The starting design was a 113-residue nanobody (VHH) set against a yippee-like protein from Petrosaviidae, whose sequence here may be a single domain. All structures and outcomes are computed, with binding judged by how a model rates the interface and never by experiment.

Target: MGLLFLERLEGEGVFRCRRCRVDAASKDAIISRDFYGRSGRAYLFDHVVNICLGPNEDRYLVTGLHTVNDIYCSCCQQILGWRYEKAYEQSQKYKEGKYILERARMVKDG

Starting nanobody: DVQLVESGGGLVQPGGSLRLSCAASESLAKYKLMAWYRQGPGEQRELVAVILGDGKTYYADSVKGRFTISRDNAKNMVYLLMSNLRPEDTAVYYCNRPGARPWGQGTQVTVSS

Computed backbone of the complex, before any changes:
Amino acid sequence: MGLLFLERLEGEGVFRCRRCRVDAASKDAIISRDFYGRSGRAYLFDHVVNICLGPNEDRYLVTGLHTVNDIYCSCCQQILGWRYEKAYEQSQKYKEGKYILERARMVKDG
Amino acid sequence: DVQLVESGGGLVQPGGSLRLSCAASESLAKYKLMAWYRQGPGEQRELVAVILGDGKTYYADSVKGRFTISRDNAKNMVYLLMSNLRPEDTAVYYCNRPGARPWGQGTQVTVSS
Repeated sequence: MGLLFLERLEGEGVFRCRRCRVDAASKDAIISRDFYGRSGRAYLFDHVVNICLGPNEDRYLVTGLHTVNDIYCSCCQQILGWRYEKAYEQSQKYKEGKYILERARMVKDG
Repeated sequence: DVQLVESGGGLVQPGGSLRLSCAASESLAKYKLMAWYRQGPGEQRELVAVILGDGKTYYADSVKGRFTISRDNAKNMVYLLMSNLRPEDTAVYYCNRPGARPWGQGTQVTVSS
């Protein structure tokens, strides 16, 4: 039996789903603010909560071939960004297991 | 904004070594990603090495085993130790955070017999 509740992040600087305001990531989990997605600026996080992952998809990004999973809000199913499953360029492997949340899909509290 | 200044480049023979330095204008402790890039003549800038705040490192295949990125937070420095240099390593080398602008002037490395 799974739990039917959402995780709550503590502290200042919580990013939340723009649509339903559920917590998604703490500012303390930010690895980099210097990324971009199709909707503009995006942040790389080492930890996110209250999300569901889509299937593995191979994408040719500016930085080369990657396998990614889209990230969906577990509450309202709005797409929030993507997770790097695999980076085929060795120099890009620092992204593996990390999460991109697009700033346009989030609101920040605090 | 942090300013990053590259140094340590020069002319070296194949098989030689150089250590590049990247001096930061403020503490590097808050930057969880630091990297070295290079741009050869007529080429696009490419990522060479990445170091995370916890010390984990990642390298391009073309330099793995020959180059070592490191950081010294006490001195606000990032280094690239290059060993067993080859002519194809000839490039201007830049230090930056992945995705960040602007770029510095870089430091020229020329590997020629």

Numbering runs sequentially along each chain, without an antibody numbering scheme. The binder sat across two target patches. At a loop, its CDR1 residue K32 hydrogen-bonded to the backbone of target I30 and nearby D28 and lay against I31, while R97 in CDR3 formed a salt bridge with target D34. At a helical stretch, the binder's V50 touched target Y94, Y58 leaned on K93 and Y94, and Y59 made a backbone-to-backbone hydrogen bond with S91. Framework residues L47 and D61 met target S91 and Q90, respectively. Binder L33 spanned the patches, touching I31 and Y94.

## Variant 1: Y58->W

In CDR2, Y58->W enlarged the ring that rested against target K93 and Y94. Predicted affinity decreased sharply, and the model could not place the binder reliably. Tryptophan's fused rings may have been too bulky to lie against this helix.

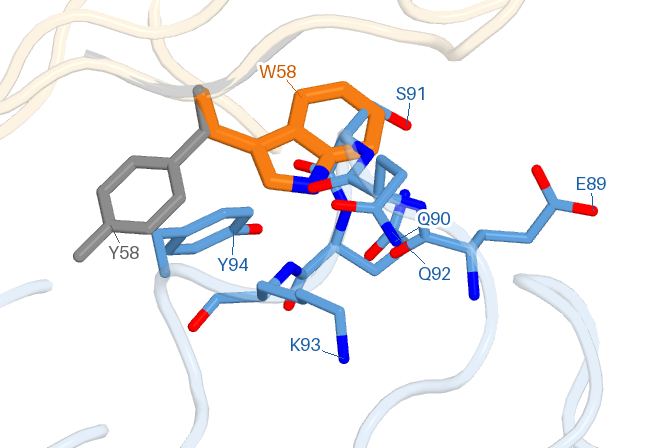
Y58->W laid onto the earlier pose beside target E89 through Y94, with the old side chain gray, the new one orange and target residues blue. Only one of the repeated predictions is pictured each time, with dashes for its possible hydrogen bonds; the text counts only contacts that most of the models share.

## Variant 2: K32->E and Y59->S

K32->E reversed the charge of the lysine bonded to the target backbone at D28 and I30, and Y59->S shortened the residue whose backbone paired with target S91. The variant scored far below the running best, with no dependable pose. Glutamate cannot donate hydrogen bonds to backbone carbonyls as lysine can, which is a plausible cause, although the mutations were not separated.

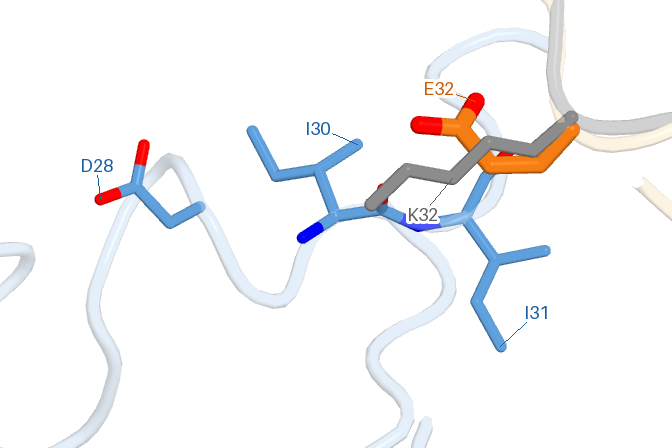
K32->E laid onto the earlier pose, with target D28, I30 and I31.

## Variant 3: K32->D, Y58->I and Y59->L

Here K32->D put a short acid where lysine had gripped the target loop, while Y58->I and Y59->L removed the rings from the residues meeting target K93, Y94 and S91. By the model, this variant was much less likely to bind, and its placement was uncertain. Disturbing both patches at once may have left too little to anchor it.

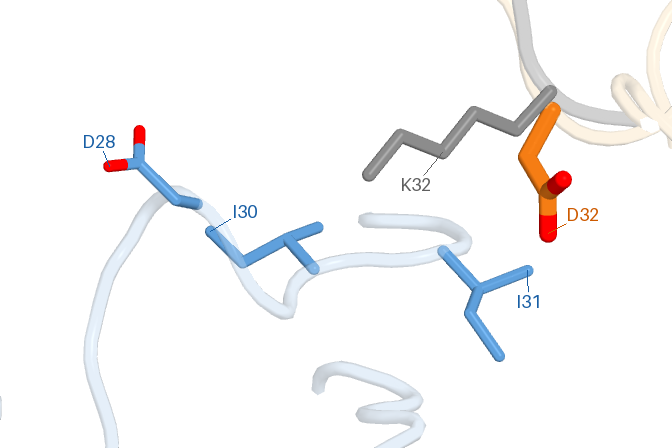
K32->D laid onto the earlier pose, with target D28, I30 and I31.

## Variant 4: Y58->H

Y58->H offered target K93 and Y94 a smaller, more polar ring than the tyrosine they had touched. The modelled interaction got much weaker, and no trustworthy arrangement emerged. Since tryptophan had also fared badly, aromatic character alone was apparently not enough here.

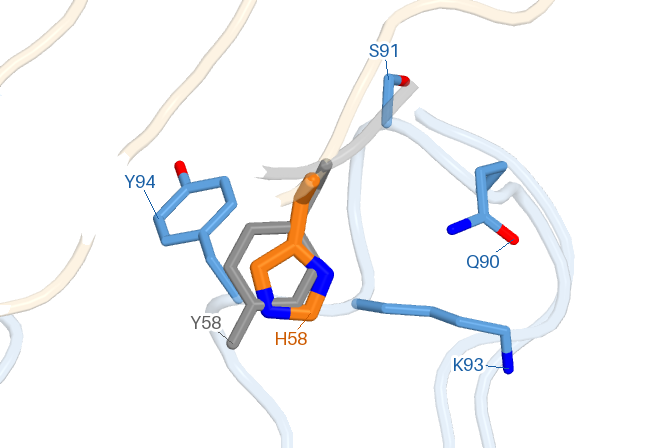
Y58->H with target Q90, S91, K93 and Y94.

## Variant 5: P98->L

In CDR3, P98->L replaced a proline that only grazed target S32, D34 and Y94. Predicted affinity decreased. The leucine settled against target S32, F35 and Y94, and binder K32 gained a salt bridge to target D46. These added contacts do not explain the decline, though the longer side chain might have strained CDR3.

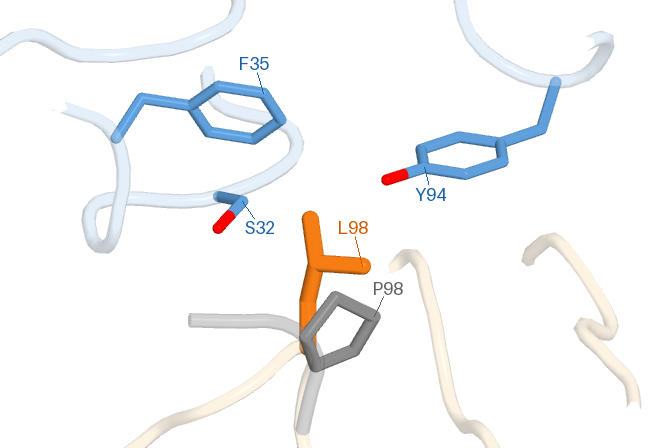
P98->L with target S32, F35 and Y94.

## Variant 6: Y58->V and P98->Y

Y58->V shrank the side chain against target K93 and Y94, and P98->Y put a large ring where proline had brushed the target loop and Y94. The pair was predicted to destabilize the complex severely, and the pose was unresolved. Lost coverage of the helix or crowding at CDR3 could each have contributed.

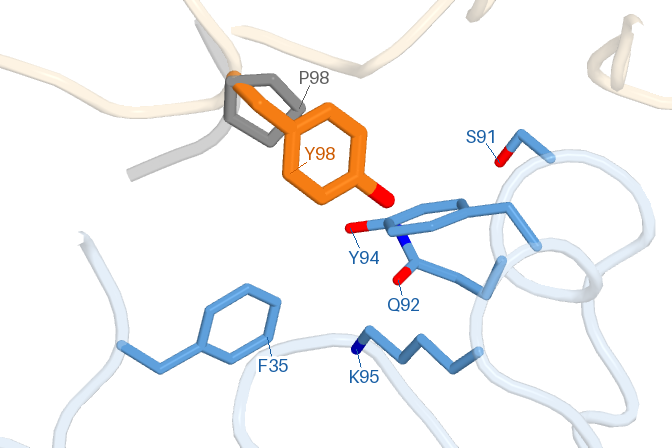
P98->Y laid onto the earlier pose, with target F35, S91, Q92, Y94 and K95.

## Variant 7: V50->N and R97->K

V50->N made a CDR2 contact with target Y94 polar, while R97->K kept the positive charge that paired with target D34. This variant scored well below the running best and could not be positioned with confidence. An amide may suit the tyrosine's face poorly, and lysine lacks arginine's forked grip on a carboxylate, but either could be responsible.

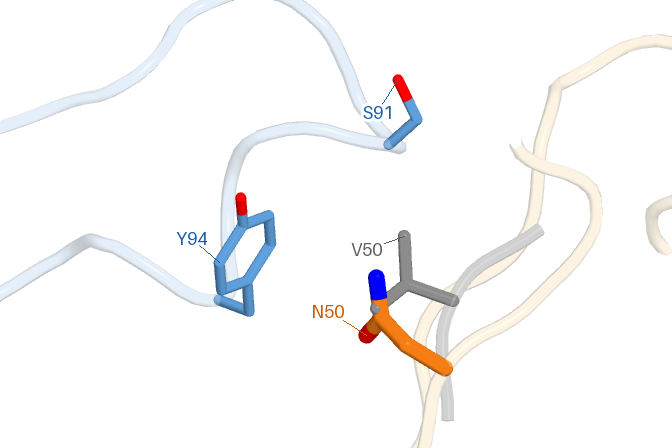
V50->N with target S91 and Y94.

## Variant 8: L33->G and Y58->A

L33->G removed the side chain spanning target I31 and Y94, and Y58->A cut the ring beside K93 and Y94 to a methyl group. The modelled interaction weakened greatly, leaving no reliable pose. Together the mutations probably stripped away much of the nonpolar surface around target Y94.

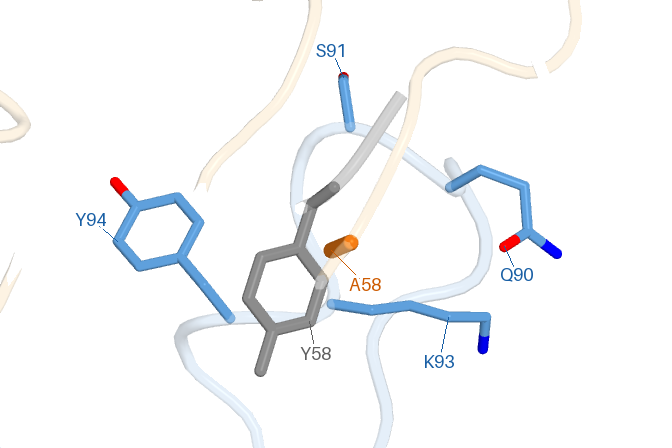
Y58->A with target Q90, S91, K93 and Y94.

## Variant 9: K56->E

K56->E reversed the charge of a CDR2 residue that had no persistent contact with the target. Predicted affinity increased, and this variant became the running best. The glutamate made no lasting contact either, so direct interactions do not account for the gain. Longer-range electrostatics might, since CDR2 faced a surface carrying target K93.

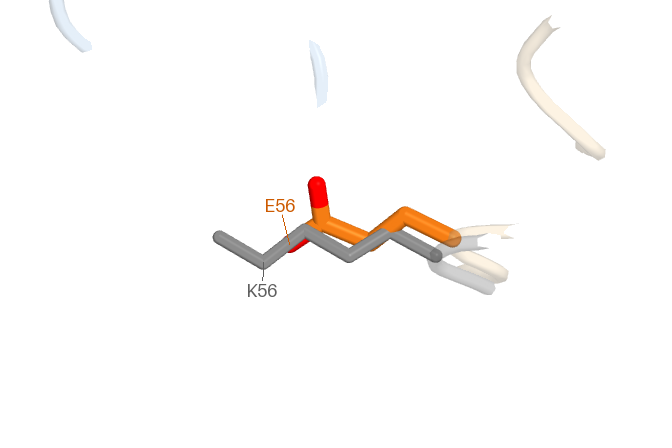
K56->E, with no target residue close enough to be drawn.

## Variant 10: Y58->W and Y59->R

With E56 in place, Y58->W again enlarged the ring against target K93 and Y94, and Y59->R added a positive charge at the residue bonded to the backbone of target S91. The model judged binding far less likely and settled on no convincing pose. Tryptophan alone had done likewise, so this says little about the arginine.

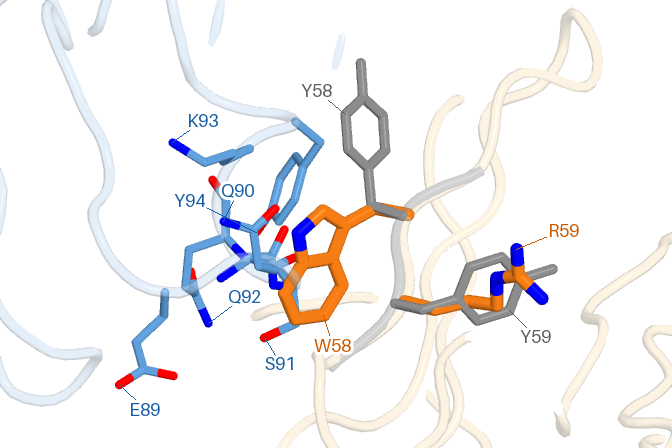
Y58->W and Y59->R laid onto the earlier pose, with target E89 through Y94.

## Variant 11: K32->S, L33->V and R97->V

K32->S shortened the residue bonded to the target backbone at D28 and I30. L33->V trimmed the leucine touching target I31, S32 and Y94, and R97->V removed the partner of target D34. Predicted affinity fell steeply, and the binder's position became uncertain. Every mutation reduced reach toward the same loop, and their combined effect may have released it.

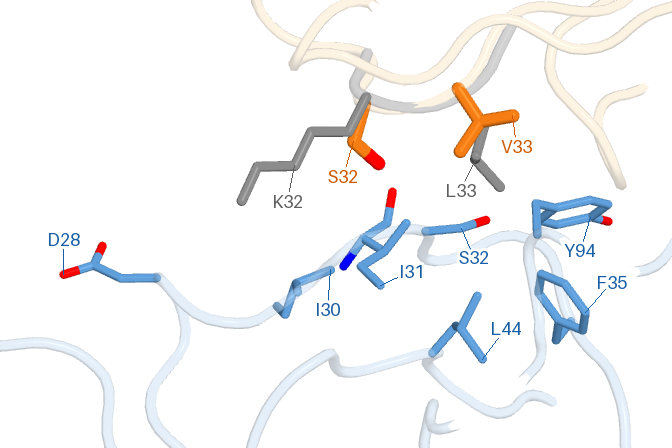
L33->V and K32->S laid onto the earlier pose, with target D28, I30, I31, S32, F35, L44 and Y94.

## Variant 12: Y58->S and G99->D

Y58->S put a small hydroxyl side chain in place of the ring against target K93 and Y94, and G99->D added an acid where CDR3 had skimmed target D34. The variant scored far below the running best.

It nevertheless had a defined pose. S58 touched target Y94 and hydrogen-bonded to its backbone, and D99 formed a salt bridge with target R33. Binder K32, E56 and K64 gained polar links to target D46, K98 and Q90, respectively. However, position 58 no longer touched target K93, and CDR1 lost its contacts with target I30 and S32. The new links may have been poor compensation for that close fit.

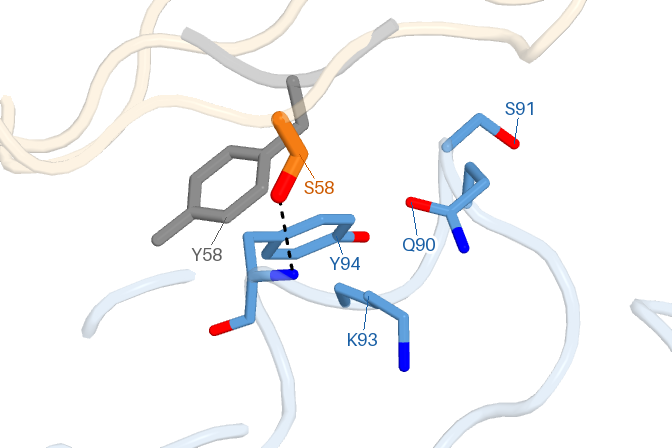
Y58->S with target Q90, S91, K93 and Y94.

## Variant 13: L52->I, P98->V and G99->E

L52->I reshaped a CDR2 residue at the fringe of target Y94. In CDR3, P98->V replaced a proline that by now rested on Y94, and G99->E gave a side chain to the glycine skimming target D34. The modelled interaction got stronger, and all three mutations joined E56 in the running best.

I52 and V98 both lay against target Y94, and E99 against D34 and F35. Binder L33 also reached target F35 and K64 hydrogen-bonded to Q90, although K32 lay less closely against I30. Fuller coverage of the target's aromatic residues may explain the gain, with glutamate contributing shape rather than a salt bridge, but no mutation was isolated.

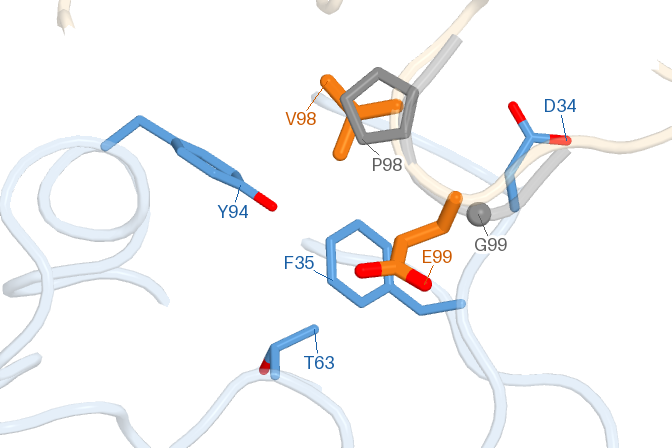
P98->V and G99->E with target D34, F35, T63 and Y94.

## Variant 14: V50->A, Y58->N and Y59->G

V50->A and Y58->N shrank the residues touching target Y94 and, for Y58, K93. Y59->G removed a side chain from a residue now only brushing target Q90 and S91. Predicted affinity was essentially unchanged, and the running best stood.

N58 kept the contacts with target K93 and Y94 while hydrogen-bonding to the Q90 side chain and the backbone of Q90 and S91. A50 still touched target Y94, and the G59 backbone bonded to Q90. Binder L33 gained a backbone bond with target I31, I52 shifted from Y94 to I31, and E56 paired with K98. Binder K64 and A100 let go of target Q90 and D34, respectively. The new polar bonds may have roughly balanced the lost bulk.

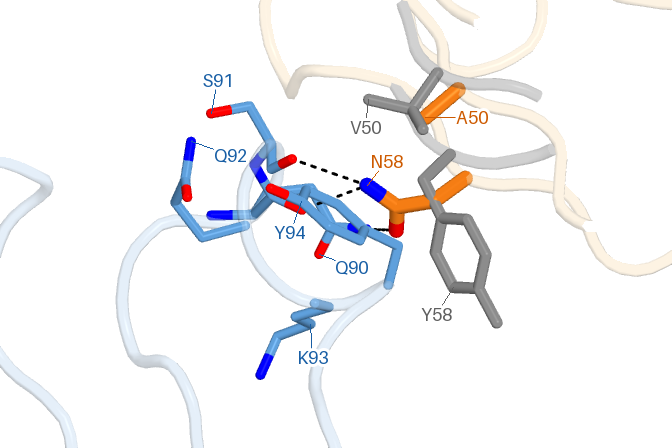
Y58->N and V50->A with target Q90 through Y94.

## Variant 15: L33->Q and Y58->D

L33->Q put a polar side chain among target I31, S32, F35 and Y94, and Y58->D placed an acid against K93 and Y94. These mutations were predicted to destabilize the complex greatly, and the model found no credible placement. Glutamine may have suited the largely nonpolar site poorly, and aspartate, unlike asparagine, cannot donate hydrogen bonds to backbone carbonyls.

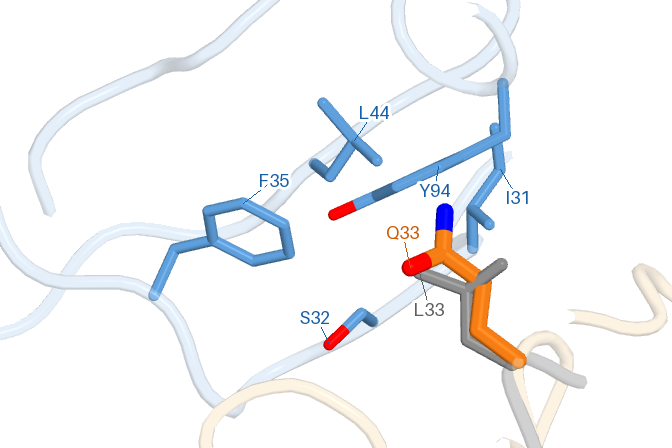
L33->Q laid onto the earlier pose, with target I31, S32, F35, L44 and Y94.

## Variant 16: K32->W, E99->R and A100->H

K32->W replaced the lysine bonded to target I30 and touching I31. E99->R reversed the charge against target D34 and F35, and A100->H enlarged another contact with D34. By the model, binding became far less likely, with no well-defined pose. Added bulk may have crowded the target loop, and arginine at 99 could have been repelled by target R33.

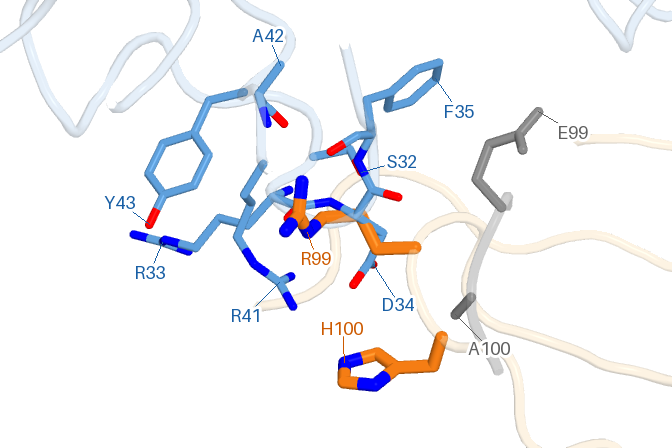
E99->R and A100->H laid onto the earlier pose, with target S32 through F35 and R41 through Y43.

## Variant 17: K32->R and Y58->N

K32->R kept a positive charge at the residue bonded to target I30 and touching I31, while Y58->N exchanged the ring against target K93 and Y94 for an amide. Predicted affinity increased, and both mutations entered the running best.

R32 retained the lysine's contacts and added a salt bridge to target D46. N58 again bonded to the Q90 side chain and the Q90 and S91 backbone while touching target K93 and Y94. Binder E56 paired with target K98 and I52 moved from Y94 to I31, whereas V98 lost target Y94 and K64 lost Q90. Both new residues seem to have added polar bonds without giving up their predecessors' contacts, though the credit cannot be divided.

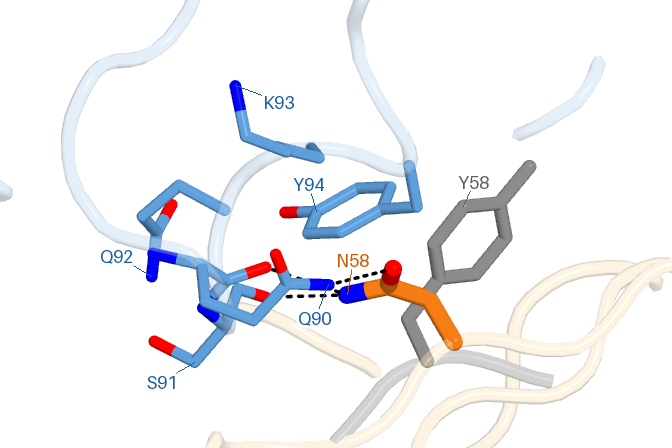
Y58->N with target Q90 through Y94.

## What the predictions favor

Variant 17 was the best design overall, carrying K32->R, L52->I, K56->E, Y58->N, P98->V and G99->E. It scored far above the starting design, with a confidently predicted interface.

Final nanobody: DVQLVESGGGLVQPGGSLRLSCAASESLAKYRLMAWYRQGPGEQRELVAVIIGDGETNYADSVKGRFTISRDNAKNMVYLLMSNLRPEDTAVYYCNRVEARPWGQGTQVTVSS

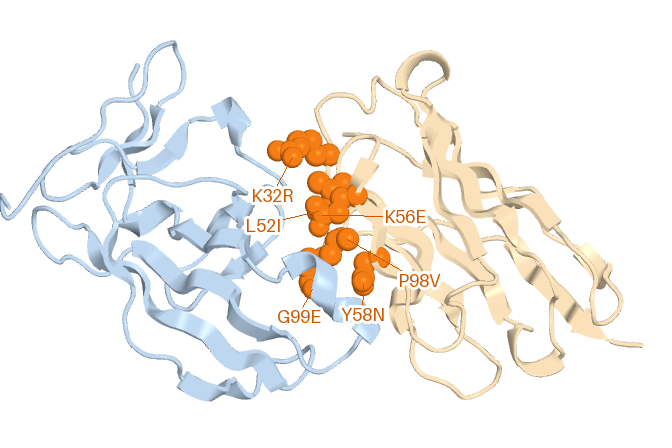
The final complex, with the target pale blue, the binder pale orange and side chains that differ from the start as orange spheres.

At the target loop, the predictions favored a long, positive side chain at binder position 32, able to reach the I30 backbone and D46, and arginine at 97 opposite target D34. They favored aliphatic residues at 33, 50 and 52 to cover target I31, F35 and Y94, with leucine at 33 joining the patches. In CDR3, valine at 98 and glutamate at 99 were accepted together, while leucine at 98 lowered predicted affinity.

At the helix, binder position 58 was selective. Tyrosine served, and so did asparagine, which could bond to target Q90 and S91 while still touching K93 and Y94. Framework L47 and D61 stayed against this helix, and the model preferred glutamate at 56, which ultimately paired with target K98.

The predictions argued against tryptophan or histidine at 58. Less certainly, because the mutations came in combinations, they also disfavored the other replacements tried there, acidic, small or bulky aromatic residues at 32, shortened or polar residues at 33, and loss of R97.